The target is a polymer-forming cytoskeletal protein from Shewanella.

Target sequence: MFKRNKSTSELTYIAKSTCISGDTEFAGDALIGGQLKGQVISQGQITIEHEGTIQGQAQCYEMRIAGHFIGQLSCEKVIIMSTGTLEGEVASNQMEIHEGGQFIGMRIKETVNLLEGTQLFDDEKLKKLQELSAA

Starting minibinder sequence: GLLLFKDEDYKIAIMEGGDVRVVDKNGNSRDAKWYEIYFFKDGKYEIAGSAYSPEQVRERLKELFPDDPELAEKVFKKFLEFLKKQ

The two are predicted to dock like this:
Amino acid sequence: MFKRNKSTSELTYIAKSTCISGDTEFAGDALIGGQLKGQVISQGQITIEHEGTIQGQAQCYEMRIAGHFIGQLSCEKVIIMSTGTLEGEVASNQMEIHEGGQFIGMRIKETVNLLEGTQLFDDEKLKKLQELSAA
Amino acid sequence: GLLLFKDEDYKIAIMEGGDVRVVDKNGNSRDAKWYEIYFFKDGKYEIAGSAYSPEQVRERLKELFPDDPELAEKVFKKFLEFLKKQ
Repeated sequence: MFKRNKSTSELTYIAKSTCISGDTEFAGDALIGGQLKGQVISQGQITIEHEGTIQGQAQCYEMRIAGHFIGQLSCEKVIIMSTGTLEGEVASNQMEIHEGGQFIGMRIKETVNLLEGTQLFDDEKLKKLQELSAA
Repeated sequence: GLLLFKDEDYKIAIMEGGDVRVVDKNGNSRDAKWYEIYFFKDGKYEIAGSAYSPEQVRERLKELFPDDPELAEKVFKKFLEFLKKQ
């Protein structure tokens, strides 16, 4: 079995004790053992390892979460592993949850382009709930 | 769909959030309905829990009301009635 060729197929590994704040862009796949804060972008797969954390905004093809993601995520597919937690808002065409994994937040079944300044949610669902409850 | 439950002390909403794929501990997967549980606090609804089965909705309700299991069961029974109307 093979994957479609990429111009850059290298893997970046961020070690457990590493902490990066700011905007991070990976040319391909990444394994996050440490902490990233801010905007994270990849054209490929990002895996947050058991001790890893991303806090902020992320855009990628596939996000696998064994550690913690906090914030806004846009991707084709998100996979929450049995040890993983996603807290926040997700735009993804596909979501997979392994038993034990946690998602606390809201999801829409589509992707958005965070690079163009698109806001992930404006809480329309929650505003609708409040309007109906007040009636 | 959307269930709204209200009594003198609590406002709770349970909403279908779409479909997810669930993988069990043996590696078997299934499609499941995603449910979102909201709790009204400080003038607004906030997400309080989520579930991918009616049984898990029951578990989440028990977690939200650990000191009032009768309320948790009451809300769950209303949720079951809502599902039957679907």

All structures and effects described here are computed predictions, and none has been confirmed by experiment.

Round 1 makes two edits to the starting binder, A13P and Y38L. The pair is predicted to be severely damaging. In the starting design, A13 on the binder's second strand grazes the target's L129, while Y38 on the third strand rests against target L126 and L129. The variant cannot be placed reliably on the target, so its contacts are unknown. Proline lacks a backbone NH and may disrupt the strand, and leucine offers less surface than tyrosine, but this round cannot separate the two effects. The starting design remains the current lead.

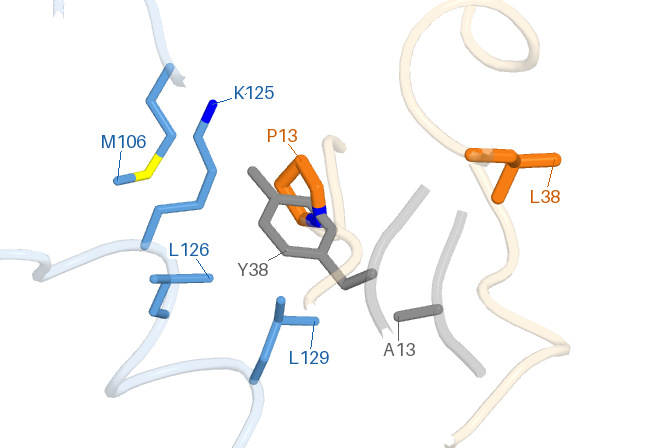
Y38L and A13P, laid onto the earlier design's pose near target M106, K125, L126 and L129, with old side chains in gray, new ones in orange and target residues in blue. Throughout, dashed lines are the polar contacts of just the one model drawn; the text goes by what most predictions agree on, which may be fewer bonds.

Round 2 combines A13S with V22W, and predicted affinity is lower. Binder position 13 stays at the fringe, exchanging a faint contact with target L129 for one with L132. On the same strand, V22 only brushes target I97, whereas W22 lies against both I97 and E99. Nearby, binder W34 shifts from target I97 to G105 and M106, and binder M15 leaves L129. The large indole may displace its neighbors, though the serine could also be responsible. Neither edit is kept.

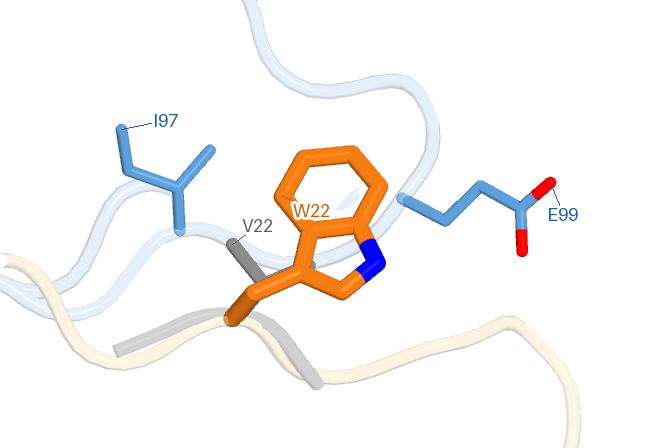
V22W in the binder, with target I97 and E99.

Round 3 tries D24K, which is predicted to be tolerated, with essentially no change in binding. D24, at the end of the binder's second strand, makes only marginal contact with target E99. The lysine lies more fully against it, and binder E36 gains a hydrogen bond to the backbone of target R107. A positive charge beside a glutamate looks attractive, but no salt bridge appears between them. The current lead stays as it is.

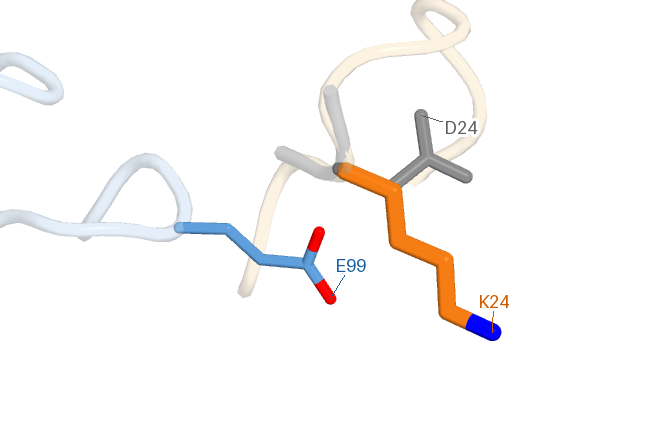
D24K in the binder, beside target E99.

Round 4 tests Y38L alone, and the result is a poorer predicted binder. The tyrosine covers target L126 and L129, while the shorter leucine loses L126 and only skims L129. This hydrophobic patch seems to need the reach and broad face of the ring, so Y38 stays. The loss is smaller than in round 1, which suggests that A13P adds harm of its own there.

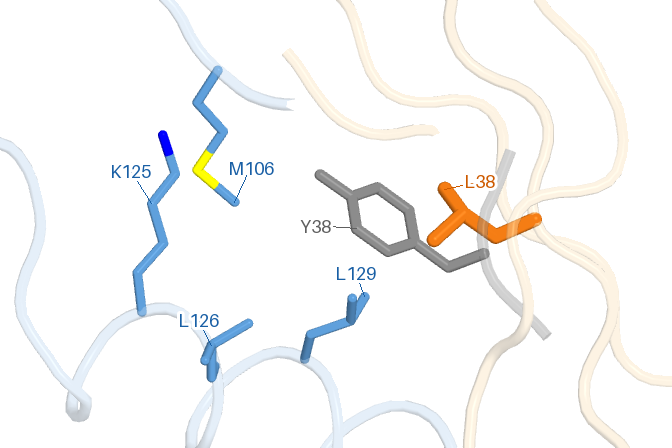
Y38L in the binder, with target M106, K125, L126 and L129.

Round 5 pairs V20W with E36P, which together are predicted to impair binding greatly. In the current lead, binder V20 sits against target M95, and E36, on the third strand, forms a salt bridge with target K125. No trustworthy arrangement of the complex emerges for the variant. Tryptophan may be too large for the valine's place, and proline both removes the charge and fits poorly in a strand. Either could explain the result, and both are dropped.

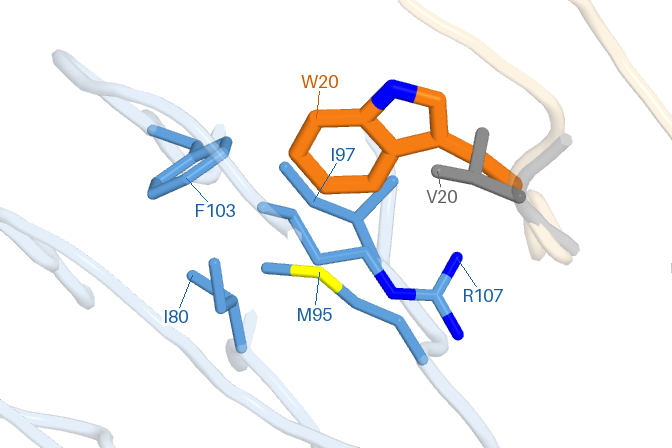
V20W in the binder, with target I80, M95, I97, F103 and R107.

In round 6 the edit is K25Q, and predicted affinity is about the same. K25 lies in the loop after the binder's second strand and makes only glancing contact with target E99, as does the glutamine. The positive charge apparently contributes little here. The edit is not carried forward.

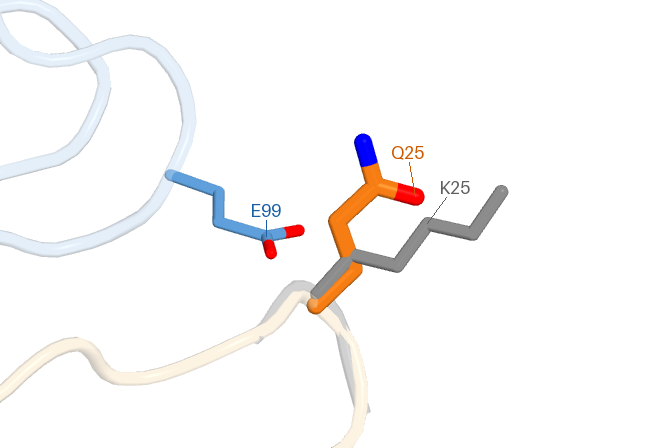
K25Q in the binder, near target E99.

Round 7 introduces E36R, which is predicted to weaken binding sharply. The binder's glutamate pairs with target K125, and with arginine in its place the binding mode becomes too uncertain to read. The likely reason is that a salt bridge gives way to repulsion, in a region where the target also carries R107. This single edit shows that position 36 is sensitive, consistent with round 5, where the acid is also removed. E36 is retained.

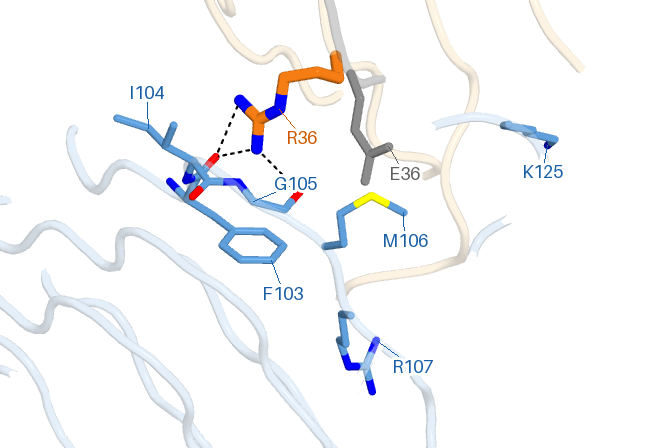
E36R in the binder, with target F103, I104, G105, M106, R107 and K125.

Round 8 brings V22T and K25Y together, and the combination is predicted to be damaging. Both original binder residues make only light contact, V22 with target I97 and K25 with target E99. The variant has no dependable docked structure, so the contacts cannot explain the loss. Threonine puts a hydroxyl near a hydrophobic side chain and tyrosine adds bulk to the loop, but neither is tested alone. The current lead is unchanged.

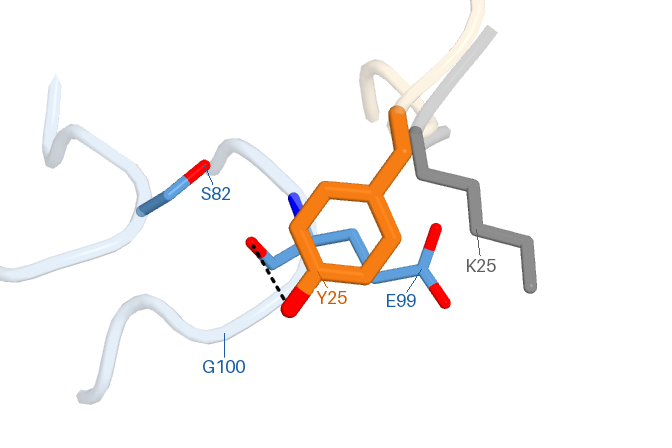
K25Y in the binder, with target S82, E99 and G100.

Round 9 makes the edit D19Q, which is predicted to be tolerated without any clear gain. Binder D19, on the second strand, hydrogen bonds to target R107 through its backbone, and Q19 does the same. A main-chain bond can survive a change of side chain, which probably explains the indifference. The aspartate stays.

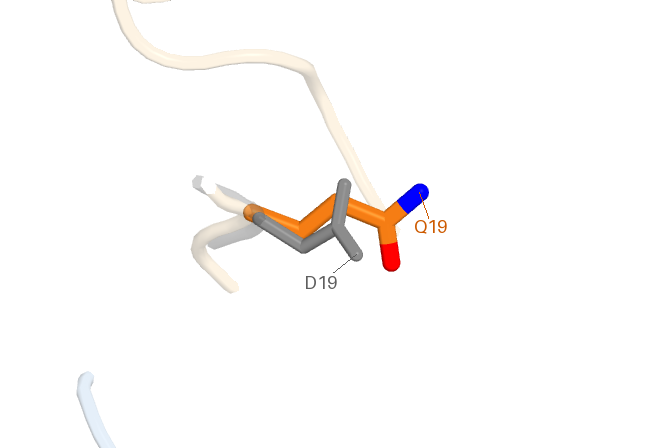
D19Q in the binder, with no target residue close enough to be drawn.

Round 10 tests S50N, and predicted affinity is much higher. S50, on the binder's fourth strand, hydrogen bonds to the backbone of target F103. The asparagine bonds to the backbone of G105 instead, further along the same target strand. Other binder residues gain contacts too: M15 with target K128, V20 with I97 and W34 with M95. The longer amide side chain, able to both donate and accept hydrogen bonds, may meet this stretch of backbone at a distance that lets the rest of the interface settle. The S50N variant becomes the current lead.

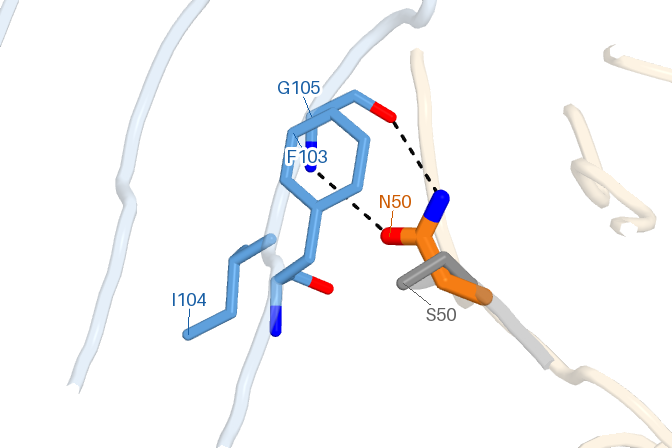
S50N in the binder, beside target F103, I104 and G105.

Round 11 tries F40W, which is predicted to impair binding. F40, on the binder's third strand, rests on S133 in the target's helix, whereas the tryptophan only grazes Q130 and S133. Binder L2 gains contact with target L129, but binder M15, D24 and W34 lose their contacts with K128, E99 and M95, respectively. The larger ring seems to sit less well against the helix and may nudge the whole binder. The current lead keeps F40.

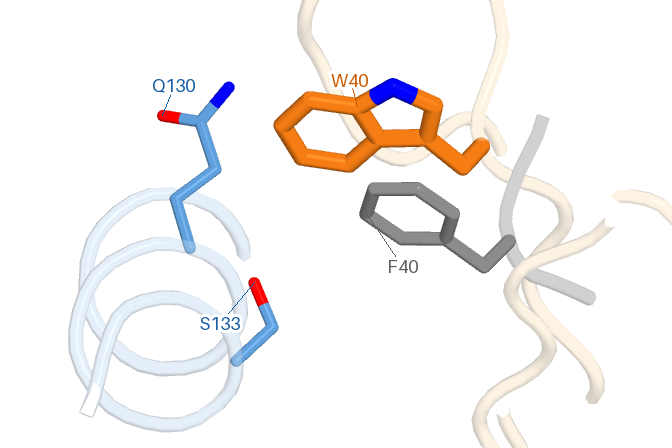
F40W in the binder, with target Q130 and S133.

The edit in round 12 is W34L, and it is predicted to be advantageous. W34, on the binder's third strand, lies against target M95 and F103. Leucine keeps F103 and exchanges M95 for R107. Binder G17 gains a backbone hydrogen bond to R107 and binder L2 meets target L132, although some contacts go, including that of binder V20 with I97. A smaller hydrophobic side chain may let the binder fit more closely around R107 while still covering the phenylalanine. W34L joins S50N in the current lead.

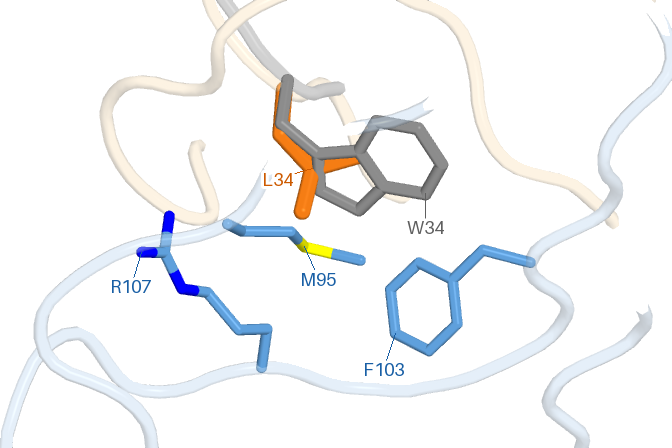
W34L in the binder, with target M95, F103 and R107.

Round 13 makes the edit N50H, giving a poorer predicted binder. In the current lead, N50 lies against target F103 and bonds to the backbone of G105. Histidine bonds to the backbones of both and spreads over F103, I104 and G105, so the local contacts do not explain the decline. Elsewhere, binder D19 loses a salt bridge with target K109, while binder Y45 gains a backbone hydrogen bond to S133. The rigid ring may fit only by shifting the binder, in which case a richer set of local contacts comes at a wider cost. N50 is kept.

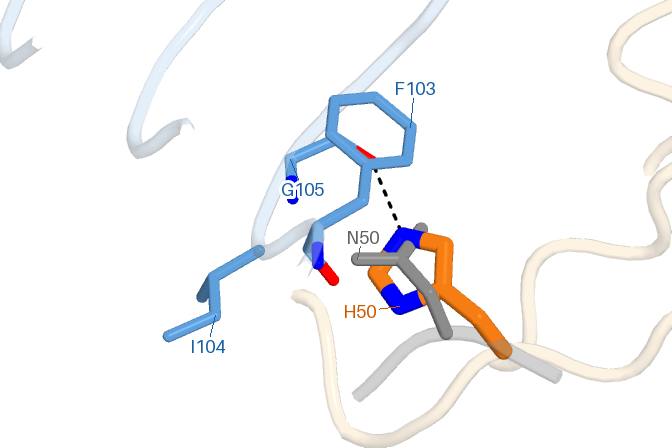
N50H in the binder, beside target F103, I104 and G105.

Round 14 combines M15S and V22L, both on the binder's second strand, and the pair is predicted to strengthen binding. M15 lies against K125 and L129 of the target's helix, while the serine retains only a slight touch on K125. Binder L2 also loses contact with target L132. At position 22, leucine settles onto target I97, which valine hardly reaches. That hydrophobic contact is a plausible source of the gain, but removing the methionine might also help, and neither edit is isolated. Both enter the current lead.

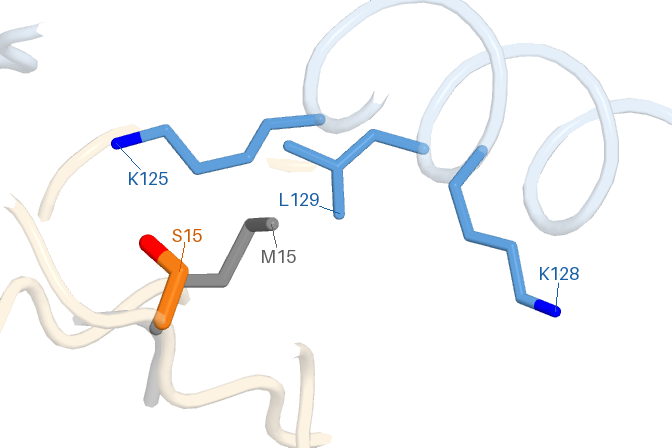
M15S in the binder, with target K125, K128 and L129.

Round 15 pairs G17W with R21N, again on the binder's second strand, and predicted affinity is far lower. G17 makes a backbone hydrogen bond to target R107, which the tryptophan gives up for contact with I108. N21 preserves the main-chain pairing with target M95 and I97 but loses the arginine's contact with E96. Binder E16 also loses its backbone bond to target K125, and binder L2 leaves K128. Glycine may permit a backbone shape that tryptophan cannot adopt, and arginine suits an acidic neighbor, so either edit could be costly. Both are discarded.

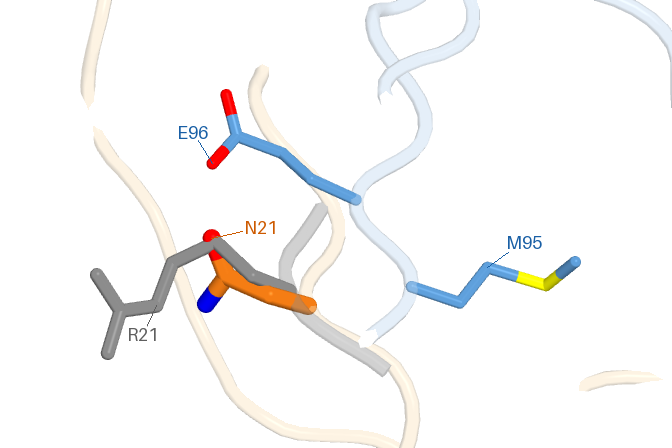
R21N in the binder, with target M95 and E96.

Round 16 applies N50S to the current lead, and it is predicted to weaken binding. The binder's serine returns to bonding with the backbone of target F103, giving up the asparagine's bond to G105 and its packing against F103. This mirrors round 10 and shows that the predicted preference for asparagine persists after the edits at positions 15, 22 and 34. N50 stays.

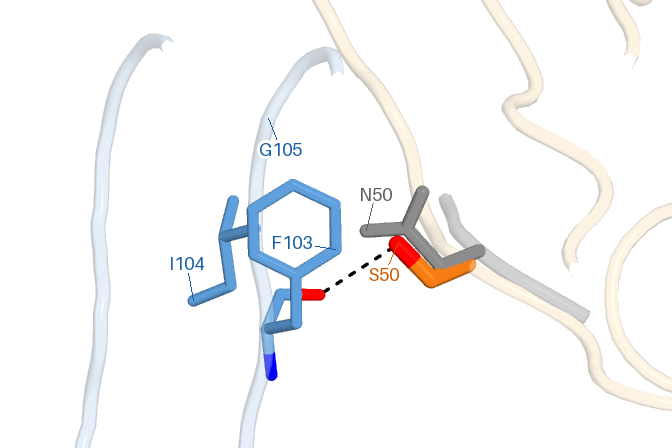
N50S in the binder, beside target F103, I104 and G105.

The best design overall is the one from round 14, carrying M15S, V22L, W34L and S50N. It is a far better predicted binder than the starting design, and its interface is modelled with confidence.

Final sequence: GLLLFKDEDYKIAISEGGDVRLVDKNGNSRDAKLYEIYFFKDGKYEIAGNAYSPEQVRERLKELFPDDPELAEKVFKKFLEFLKKQ

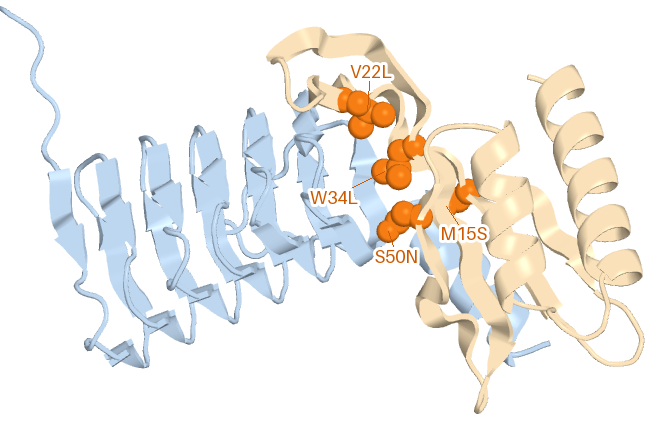
The whole final complex, with the target in pale blue, the binder in pale orange and the side chains that differ from the start as orange spheres.

For this target, the predictions favor a binder strand that pairs with the target's backbone at M95, I97 and E99, as binder R21 and V23 do. Around that pairing they favor moderately sized hydrophobic side chains: V20 against target M95, L22 against I97 and L34 against F103 and R107. The support for L22 comes only in combination with S15. Binder Y52 and I47 add cover over target I97 and G105.

Two polar positions on the binder stand out. Position 50 does best with asparagine, which bonds to the backbone of target G105 and is preferred to both serine and histidine. Position 36 favors glutamate, which forms a salt bridge with target K125 and, in the final design, also bonds to the backbone of R107. Along the target's helix, the predictions favor tyrosine at binder position 38 over L129 and phenylalanine at 40 over S133, with L2, L4 and Y45 completing the hydrophobic surface against L129 and L132. Binder positions 19, 24 and 25 accept the polar replacements tried, with no predicted benefit.

The predictions argue against a positive charge at binder position 36, leucine at 38 and tryptophan at 34 or 40. Prolines in the binder's strands, tryptophan at 17, 20 or 22, and the edits A13S, R21N, V22T and K25Y also call for caution, though each appears only within an unfavorable pair. Throughout, a side chain that fits its site is favored over one that merely touches more of the target.